# Substitutions in a nanobody against an HPt domain-containing protein

The target is an HPt domain-containing protein.

Target sequence: MALNYNLSKVYALSDNDSEFVNEILTLFVTEVPEDLAQIKEGIKKKDHKHAYAYAHKIKPTLDLLGLNVAFEEILQLEAWTKTEGKKKDIEDTFKSIKNQINDAVKEIKKDFDL

Starting nanobody, numbered sequentially: QVQLVESGGGLVQPGGSLRLSCAASGFTSLLYQLTWVRQAPGKGPEWIATIDMLDYTYYDDSTKGRFTISRDNAKNTLYLQMTSLKPEDTALYYCAKINFFSLPDDIGAIDYRGPGTQVTVSS

This is the structural model for those sequences.
């Protein structure tokens, strides 16, 4: 009964392999916070390719862990990078993505002793 | 041991079609992407397409619309469907494994590749 993530897709894809689930969760909590910092740097410096690269990198894990709202927002961020949009047009969307991921990371760490 | 073995190459006329297959085995983790890369004689490797473990697909612009990547999880097989083939598509085509968290077009991140299958498009 997690509030900020859902493992149904991970279990379905892995045929209930708990070691695969643990591997995904470990990578999510260790890799994705740094990837968010990279996206933020790309937005800050108007480096759209850099922001795209890291948004694209984390997108599958948002889908896999059931962060559905963050997933839809990462699609908006990717579109923003392709149109080379203005920083102020995406900052609120990025903040929303970051908060959802941070909430999921906190809950995952608590639930799995990470 | 990771093994990737391609098949389906051959000689085909311009405008023709081929379907390449890549038999994959020996993966110890589900955290990967599978990609097609080609290399013509005297040229560097050229990324074609990638599919990840969630079936998201990514294509290089030069072959987009003519080539389609897919896979069959039950058979552990990756495919490249090629249509409207041109003489400039002549190359050695190989499949390769990239880490799930790598960029899908980063051929520098390939950790395993197959020996390749030759595609020759000629009259």
């Amino acid at each position: 009964m997690a509030l900020n993530y859902n493992l149904s897709k991970v279990y379905a894809l892995s045929d209930n392999d708990s070691e695969f689930v643990n591997e995904i969760l470990t990578l999510f909590v260790t890799e994705v916070p740094e990837d968010l910092a990279q996206i933020k740097e790309g937005i800050k410096k108007k480096d759209h390719k850099h922001a795209y690269a890291y948004a694209h990198k984390i997108k599958p894990t948002l889908d896999l862990l059931g962060l559905n709202v963050a997933f839809e927002e990462i699609l908006q961020l990717e579109a923003w990078t392709k149109t080379e949009g203005k920083k102020k047009d995406i900052e609120d969307t990025f903040k929303s993505i970051k908060n959802q991921i941070n909430d999921a990371v906190k809950e995952i760490k608590k639930d799995f002793d990470l | 041991q990771v093994q990737l073995v391609e098949s389906g190459g051959g000689l085909v006329q311009p405008g023709g079609s081929l379907r390449l297959s890549c038999a994959a085995s020996g993966f110890t983790s589900l955290l990967y992407q599978l990609t097609w890369v080609r290399q013509a004689p005297g040229k560097g490797p050229e990324w074609i397409a990638t599919i990840d473990m969630l079936d998201y697909t990514y294509y290089d612009d030069s072959t987009k619309g003519r080539f389609t990547i897919s896979r069959d999880n039950a058979k552990n097989t990756l495919y490249l469907q090629m249509t409207s083939l041109k003489p400039e598509d002549t190359a050695l085509y190989y499949c390769a494994k990239i880490n799930f968290f790598s960029l899908p077009d980063d051929i520098g991140a390939i950790d395993y590749r197959g020996p390749g299958t030759q595609v020759t498009v000629s009259s």

All structures and changes in binding described here are predicted, not measured.

## 1. S29M+L54P+F100M

In the starting design, the initial baseline, binder S29 grazes target E23, L54 packs against target P60 and L64, and F100 against target P60 and T61. Under this variant, interaction with the target is predicted to be disfavoured. No reliable pose emerges. Proline may distort CDR2, or methionine may cover the target less well than a ring, but the effects cannot be separated.

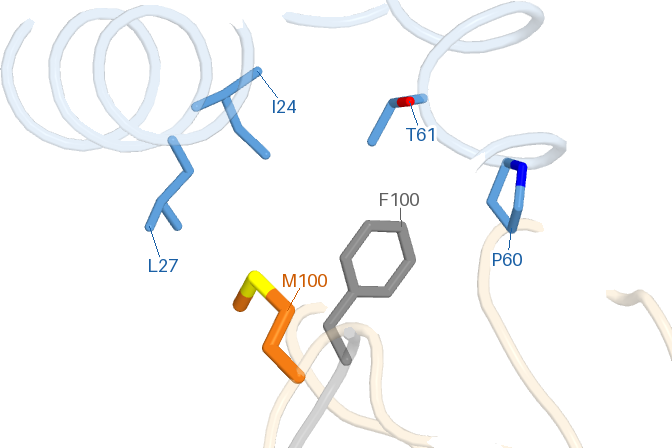
F100M near target I24, L27, P60 and T61, with the variant overlaid on the baseline pose (old side chain gray, new orange, target residues blue). Dashes in these pictures mark polar contacts in a single prediction; the text follows the consensus of the predictions, so the two can differ.

## 2. S29N+L30M+Y56K

Binder S29 borders target E23, and L30 rests on target S14 and F20. Binder Y56 lies against target D63 and F71, hydrogen-bonding to the aspartate. For this variant, predicted binding deteriorates. The new contacts are uncertain. Lysine could pair with an aspartate, but probably cannot replace aromatic packing.

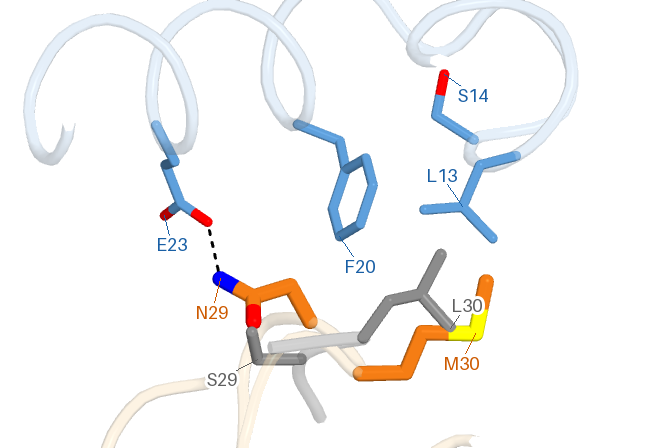
L30M+S29N beside target L13, S14, F20 and E23.

## 3. L54Y+F100R

Binder L54 and F100 together cover target P60, T61 and L64. This variant is predicted to bind more loosely than the baseline. Its placement is unresolved. A bulky tyrosine or a charged arginine may suit this largely nonpolar patch poorly.

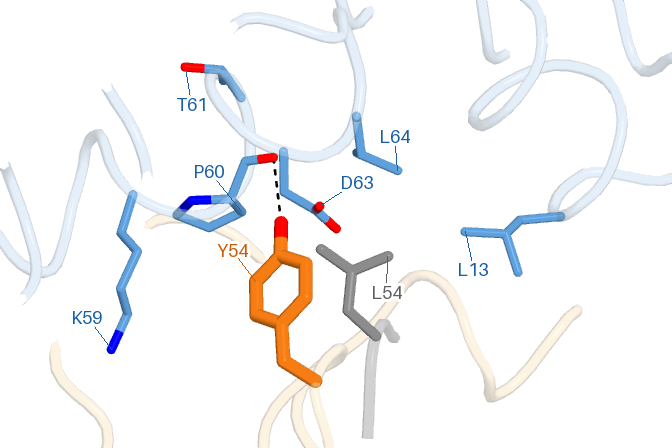
L54Y among target L13, P60, D63 and L64.

## 4. Y56L

Binder Y56, in CDR2, contacts target D63 and F71. Carrying Y56L, the binder is expected to bind worse than the baseline. No dependable structure results, but this single substitution isolates the tyrosine's importance. Leucine lacks both its ring and its hydrogen-bonding hydroxyl, and either loss could matter.

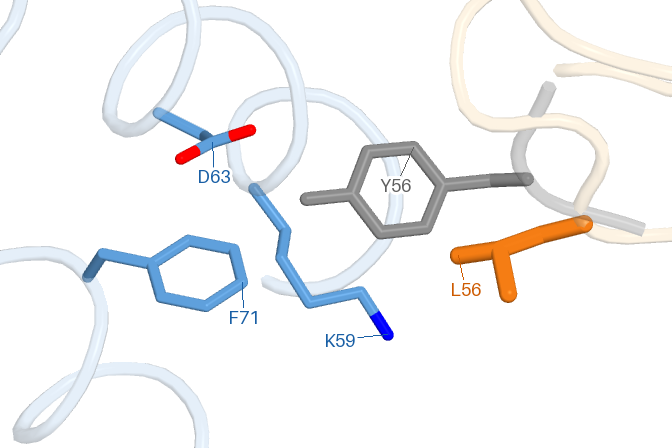
Y56L with target K59, D63 and F71.

## 5. L30M

Binder L30, in CDR1, sits against target S14 and F20. Under L30M, the modelled interaction is essentially unaffected, and the baseline stays. Methionine keeps the same partners, suggesting that a similarly sized nonpolar side chain serves equally well.

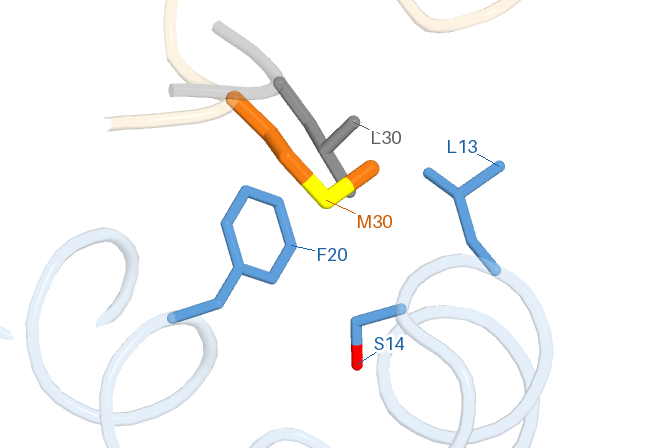
L30M next to target L13, S14 and F20.

## 6. Y56W+F100S

Binder Y56 engages target D63 and F71, while F100 covers target P60 and T61. For this variant, computed binding weakens. The complex cannot be modelled with confidence. Tryptophan is aromatic but larger and lacks the hydroxyl, and serine removes most of a hydrophobic side chain. Either could be responsible.

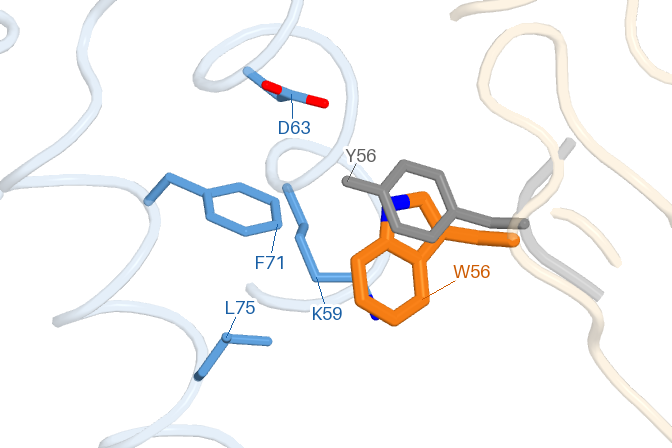
Y56W near target K59, D63, F71 and L75.

## 7. L31V+F100I+F101T

Binder L31 meets target F20, E23 and I24. In CDR3, F100 meets target P60 and T61, and F101 target L27 and T61. The prediction is a looser complex than the baseline. Its geometry is unclear, though these smaller, β-branched residues may fall short of the target helices.

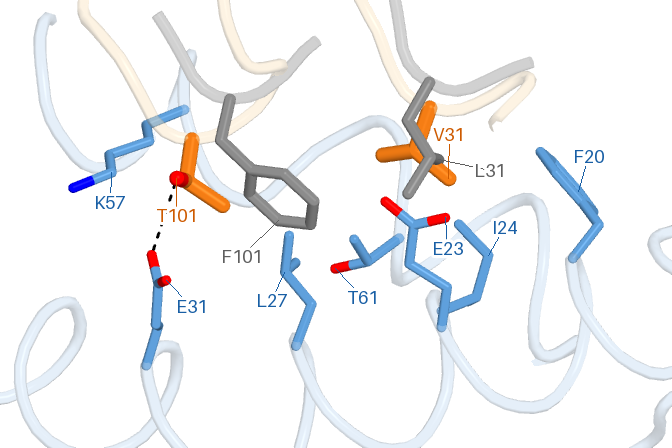
F101T+L31V with target F20, E23, I24, L27 and T61.

## 8. L54M+Y56V+Y58T

Within CDR2, L54 contacts target P60 and L64, Y56 target D63 and F71, and Y58 target H56. Carrying these substitutions, the binder is predicted to bind less well than the baseline. No trustworthy pose is available. Given variant 4, losing binder Y56 may be enough to explain the decline.

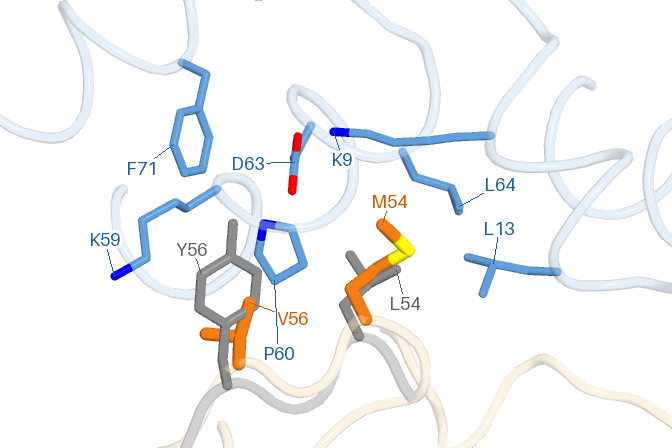
L54M+Y56V beside target P60, D63, L64 and F71.

## 9. S29T

Binder S29 only brushes target E23. Under S29T, interaction is predicted to be about the same, so the starting design remains the baseline. Threonine lightly touches target F20 and E23, and its extra methyl group is probably too peripheral to matter.

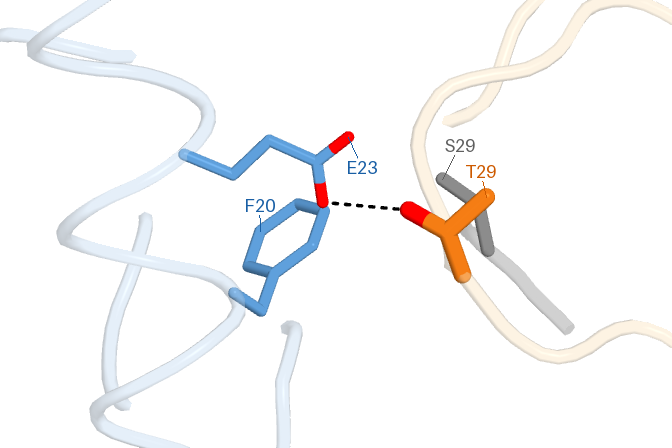
S29T near target F20 and E23.

## 10. L103F

Binder L103, in CDR3, rests on target A53. For L103F, predicted binding improves, and this variant becomes the baseline. Phenylalanine keeps that contact and also reaches target Y54 and K57. Its broad ring plausibly fits the tyrosine and the hydrocarbon stem of the lysine better than leucine does.

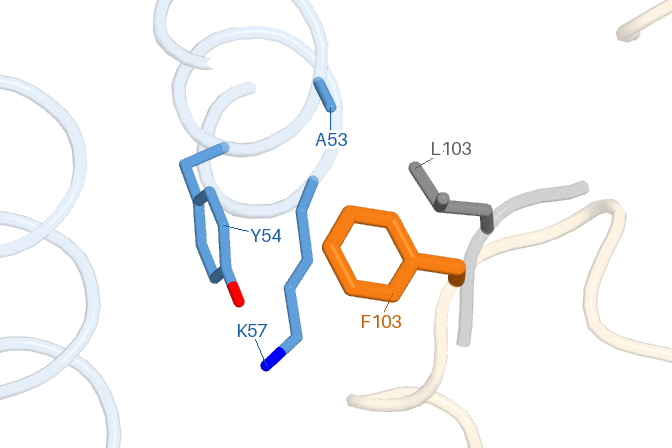
L103F with target A53, Y54 and K57.

## 11. L30Y+D52N+N99H

Binder L30 lies on target S14 and F20, D52 skims target P60, and N99 has no stable target partner. This variant is predicted to be tighter than the baseline and replaces it.

Binder H99 now packs against target L27, whereas Y30 and N52 only graze target L13 and P60, respectively. Binder M53 gains target L13 and F101 gains target V32, while L31 loses target E23 and I24, and Y56 loses target F71. The histidine's packing or the removal of a charge near nonpolar surface may help, but no substitution is isolated.

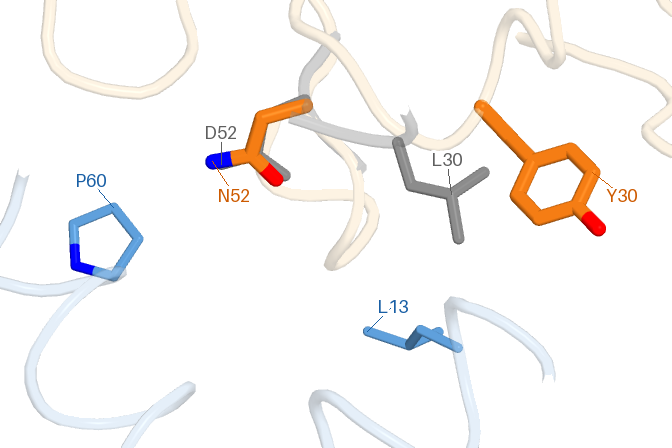
L30Y+D52N near target L13 and P60, with the previous binder overlaid on the new pose.

## 12. S102D

Binder S102, in CDR3, makes marginal contact with target K57. Carrying S102D, the binder is expected to bind like the baseline, and the substitution is not kept. The aspartate lies near the like charge of target E31. Attraction to target K57 might offset that repulsion.

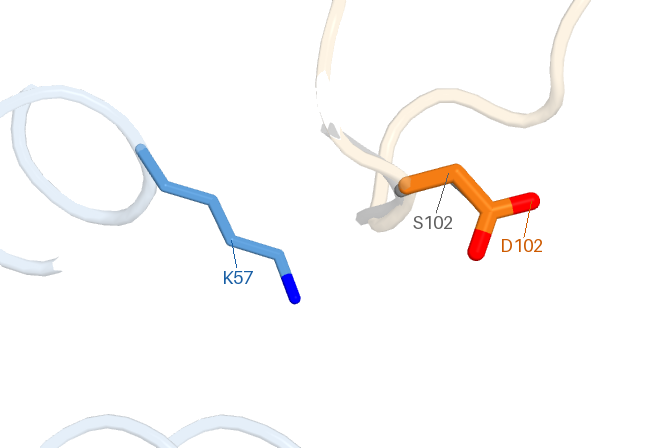
S102D beside target K57.

## 13. L34E+T57K

Neither binder L34, in CDR1, nor T57, in CDR2, touches the target consistently. Under this variant, the modelled interaction is favoured, and both substitutions join the baseline. The new residues also lack steady target contacts, but binder Y30 gains target F20, and L31 regains target E23 and I24. An indirect effect on CDR1 is possible, although the contacts do not reveal a cause.

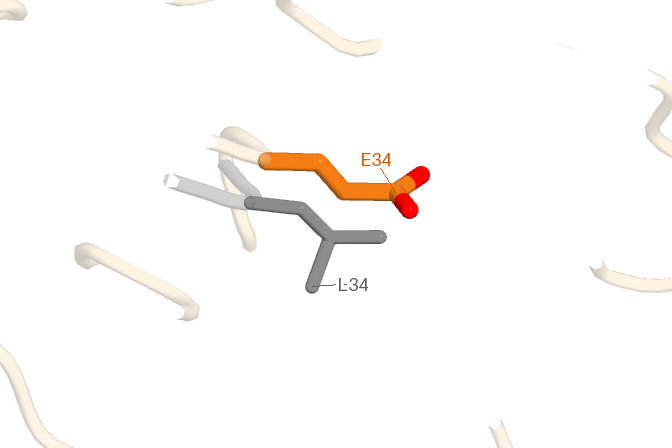
L34E, with no target residue close enough to draw.

## 14. F101P

In the baseline, binder F101 nestles among target L27, F28, E31 and T61. For F101P, predicted binding deteriorates sharply. Proline retains only target L27, and binder M53 loses target L64. The aromatic ring appears to be an anchor, though proline's constrained backbone may also disturb CDR3.

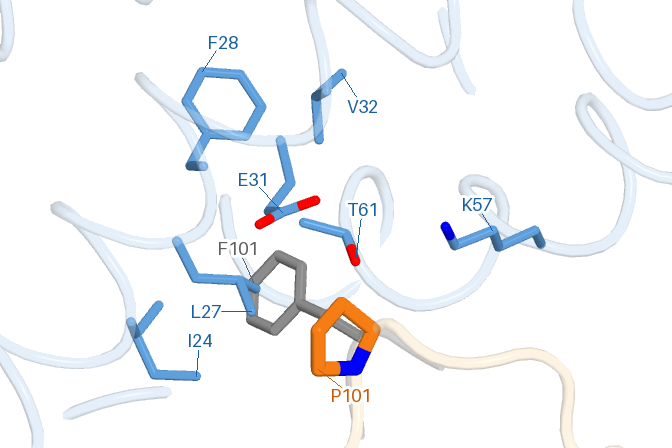
F101P among target L27, F28, E31, V32 and T61.

## 15. Y58W+F103L

Binder Y58 leans on target H56, and F103 spans target A53, Y54 and K57. This variant is predicted to be far looser than the baseline.

Binder W58 hydrogen-bonds to target H56 and packs against it and P60. Binder L103 loses target A53, M53 loses target L64, and L54 loses target D63. Reversing variant 10 probably contributes, but tryptophan may carry its own cost despite its added contacts.

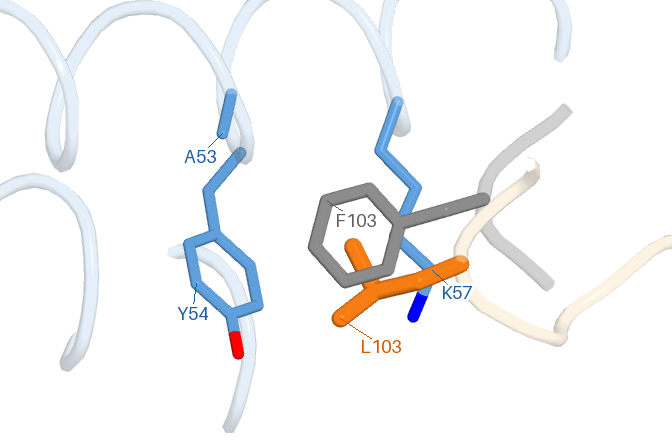
F103L against target A53, Y54 and K57.

## 16. N52V+F100S+F101L

Binder N52 grazes target P60, F100 covers target P60, T61 and L64, and F101 contacts target L27, F28, E31 and T61. Carrying these substitutions, the binder is expected to bind worse than the baseline.

Binder V52 packs against target P60, but S100 merely brushes target I24 and L27, and L101 keeps only target L27 and T61. Binder Y30 trades target F20 for L13, and binder L31 trades target E23 and I24 for L13 and S14. Lost aromatic packing is a likely cause.

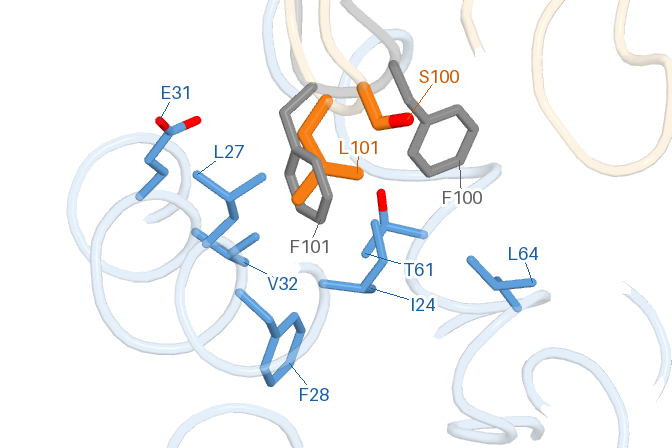
F101L+F100S near target I24, L27, F28, E31, T61 and L64.

## The resulting design

The best design is variant 13, which carries L30Y+L34E+D52N+T57K+N99H+L103F. It is predicted to bind far better than the starting nanobody, through a confidently modelled interface.

Final sequence: QVQLVESGGGLVQPGGSLRLSCAASGFTSYLYQETWVRQAPGKGPEWIATINMLDYKYYDDSTKGRFTISRDNAKNTLYLQMTSLKPEDTALYYCAKIHFFSFPDDIGAIDYRGPGTQVTVSS

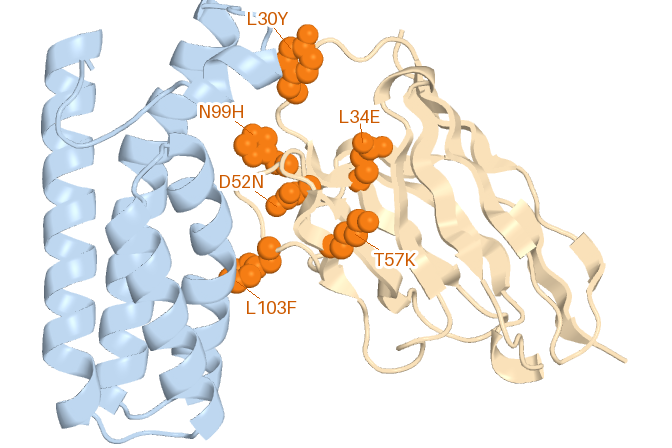
The final complex, with the target pale blue, the binder pale orange and side chains that differ from the start as orange spheres.

## What the target favours

The predictions favour aromatic side chains laid across the target helices. The clearest cases are binder F101 on target L27, F28, E31 and T61, binder F103 on target A53, Y54 and K57, and binder Y56, which packs against target K59, P60, D63 and F71 and hydrogen-bonds to the aspartate.

Hydrophobic binder L54 and F100, around target P60 and L64, also appear worth keeping, as do L31 on target F20, E23 and I24, and Y58 on target H56. These positions change only in combination, so their individual roles are less certain. The same holds for binder Y30, N52 and H99, favoured as a group, and E34 and K57, favoured as a pair. S29T, L30M and S102D are tolerated without predicted gain.

The predictions argue against proline at binder position 101, against leucine at 56 or 103 and, more tentatively, against other small or charged replacements for the central aromatic residues.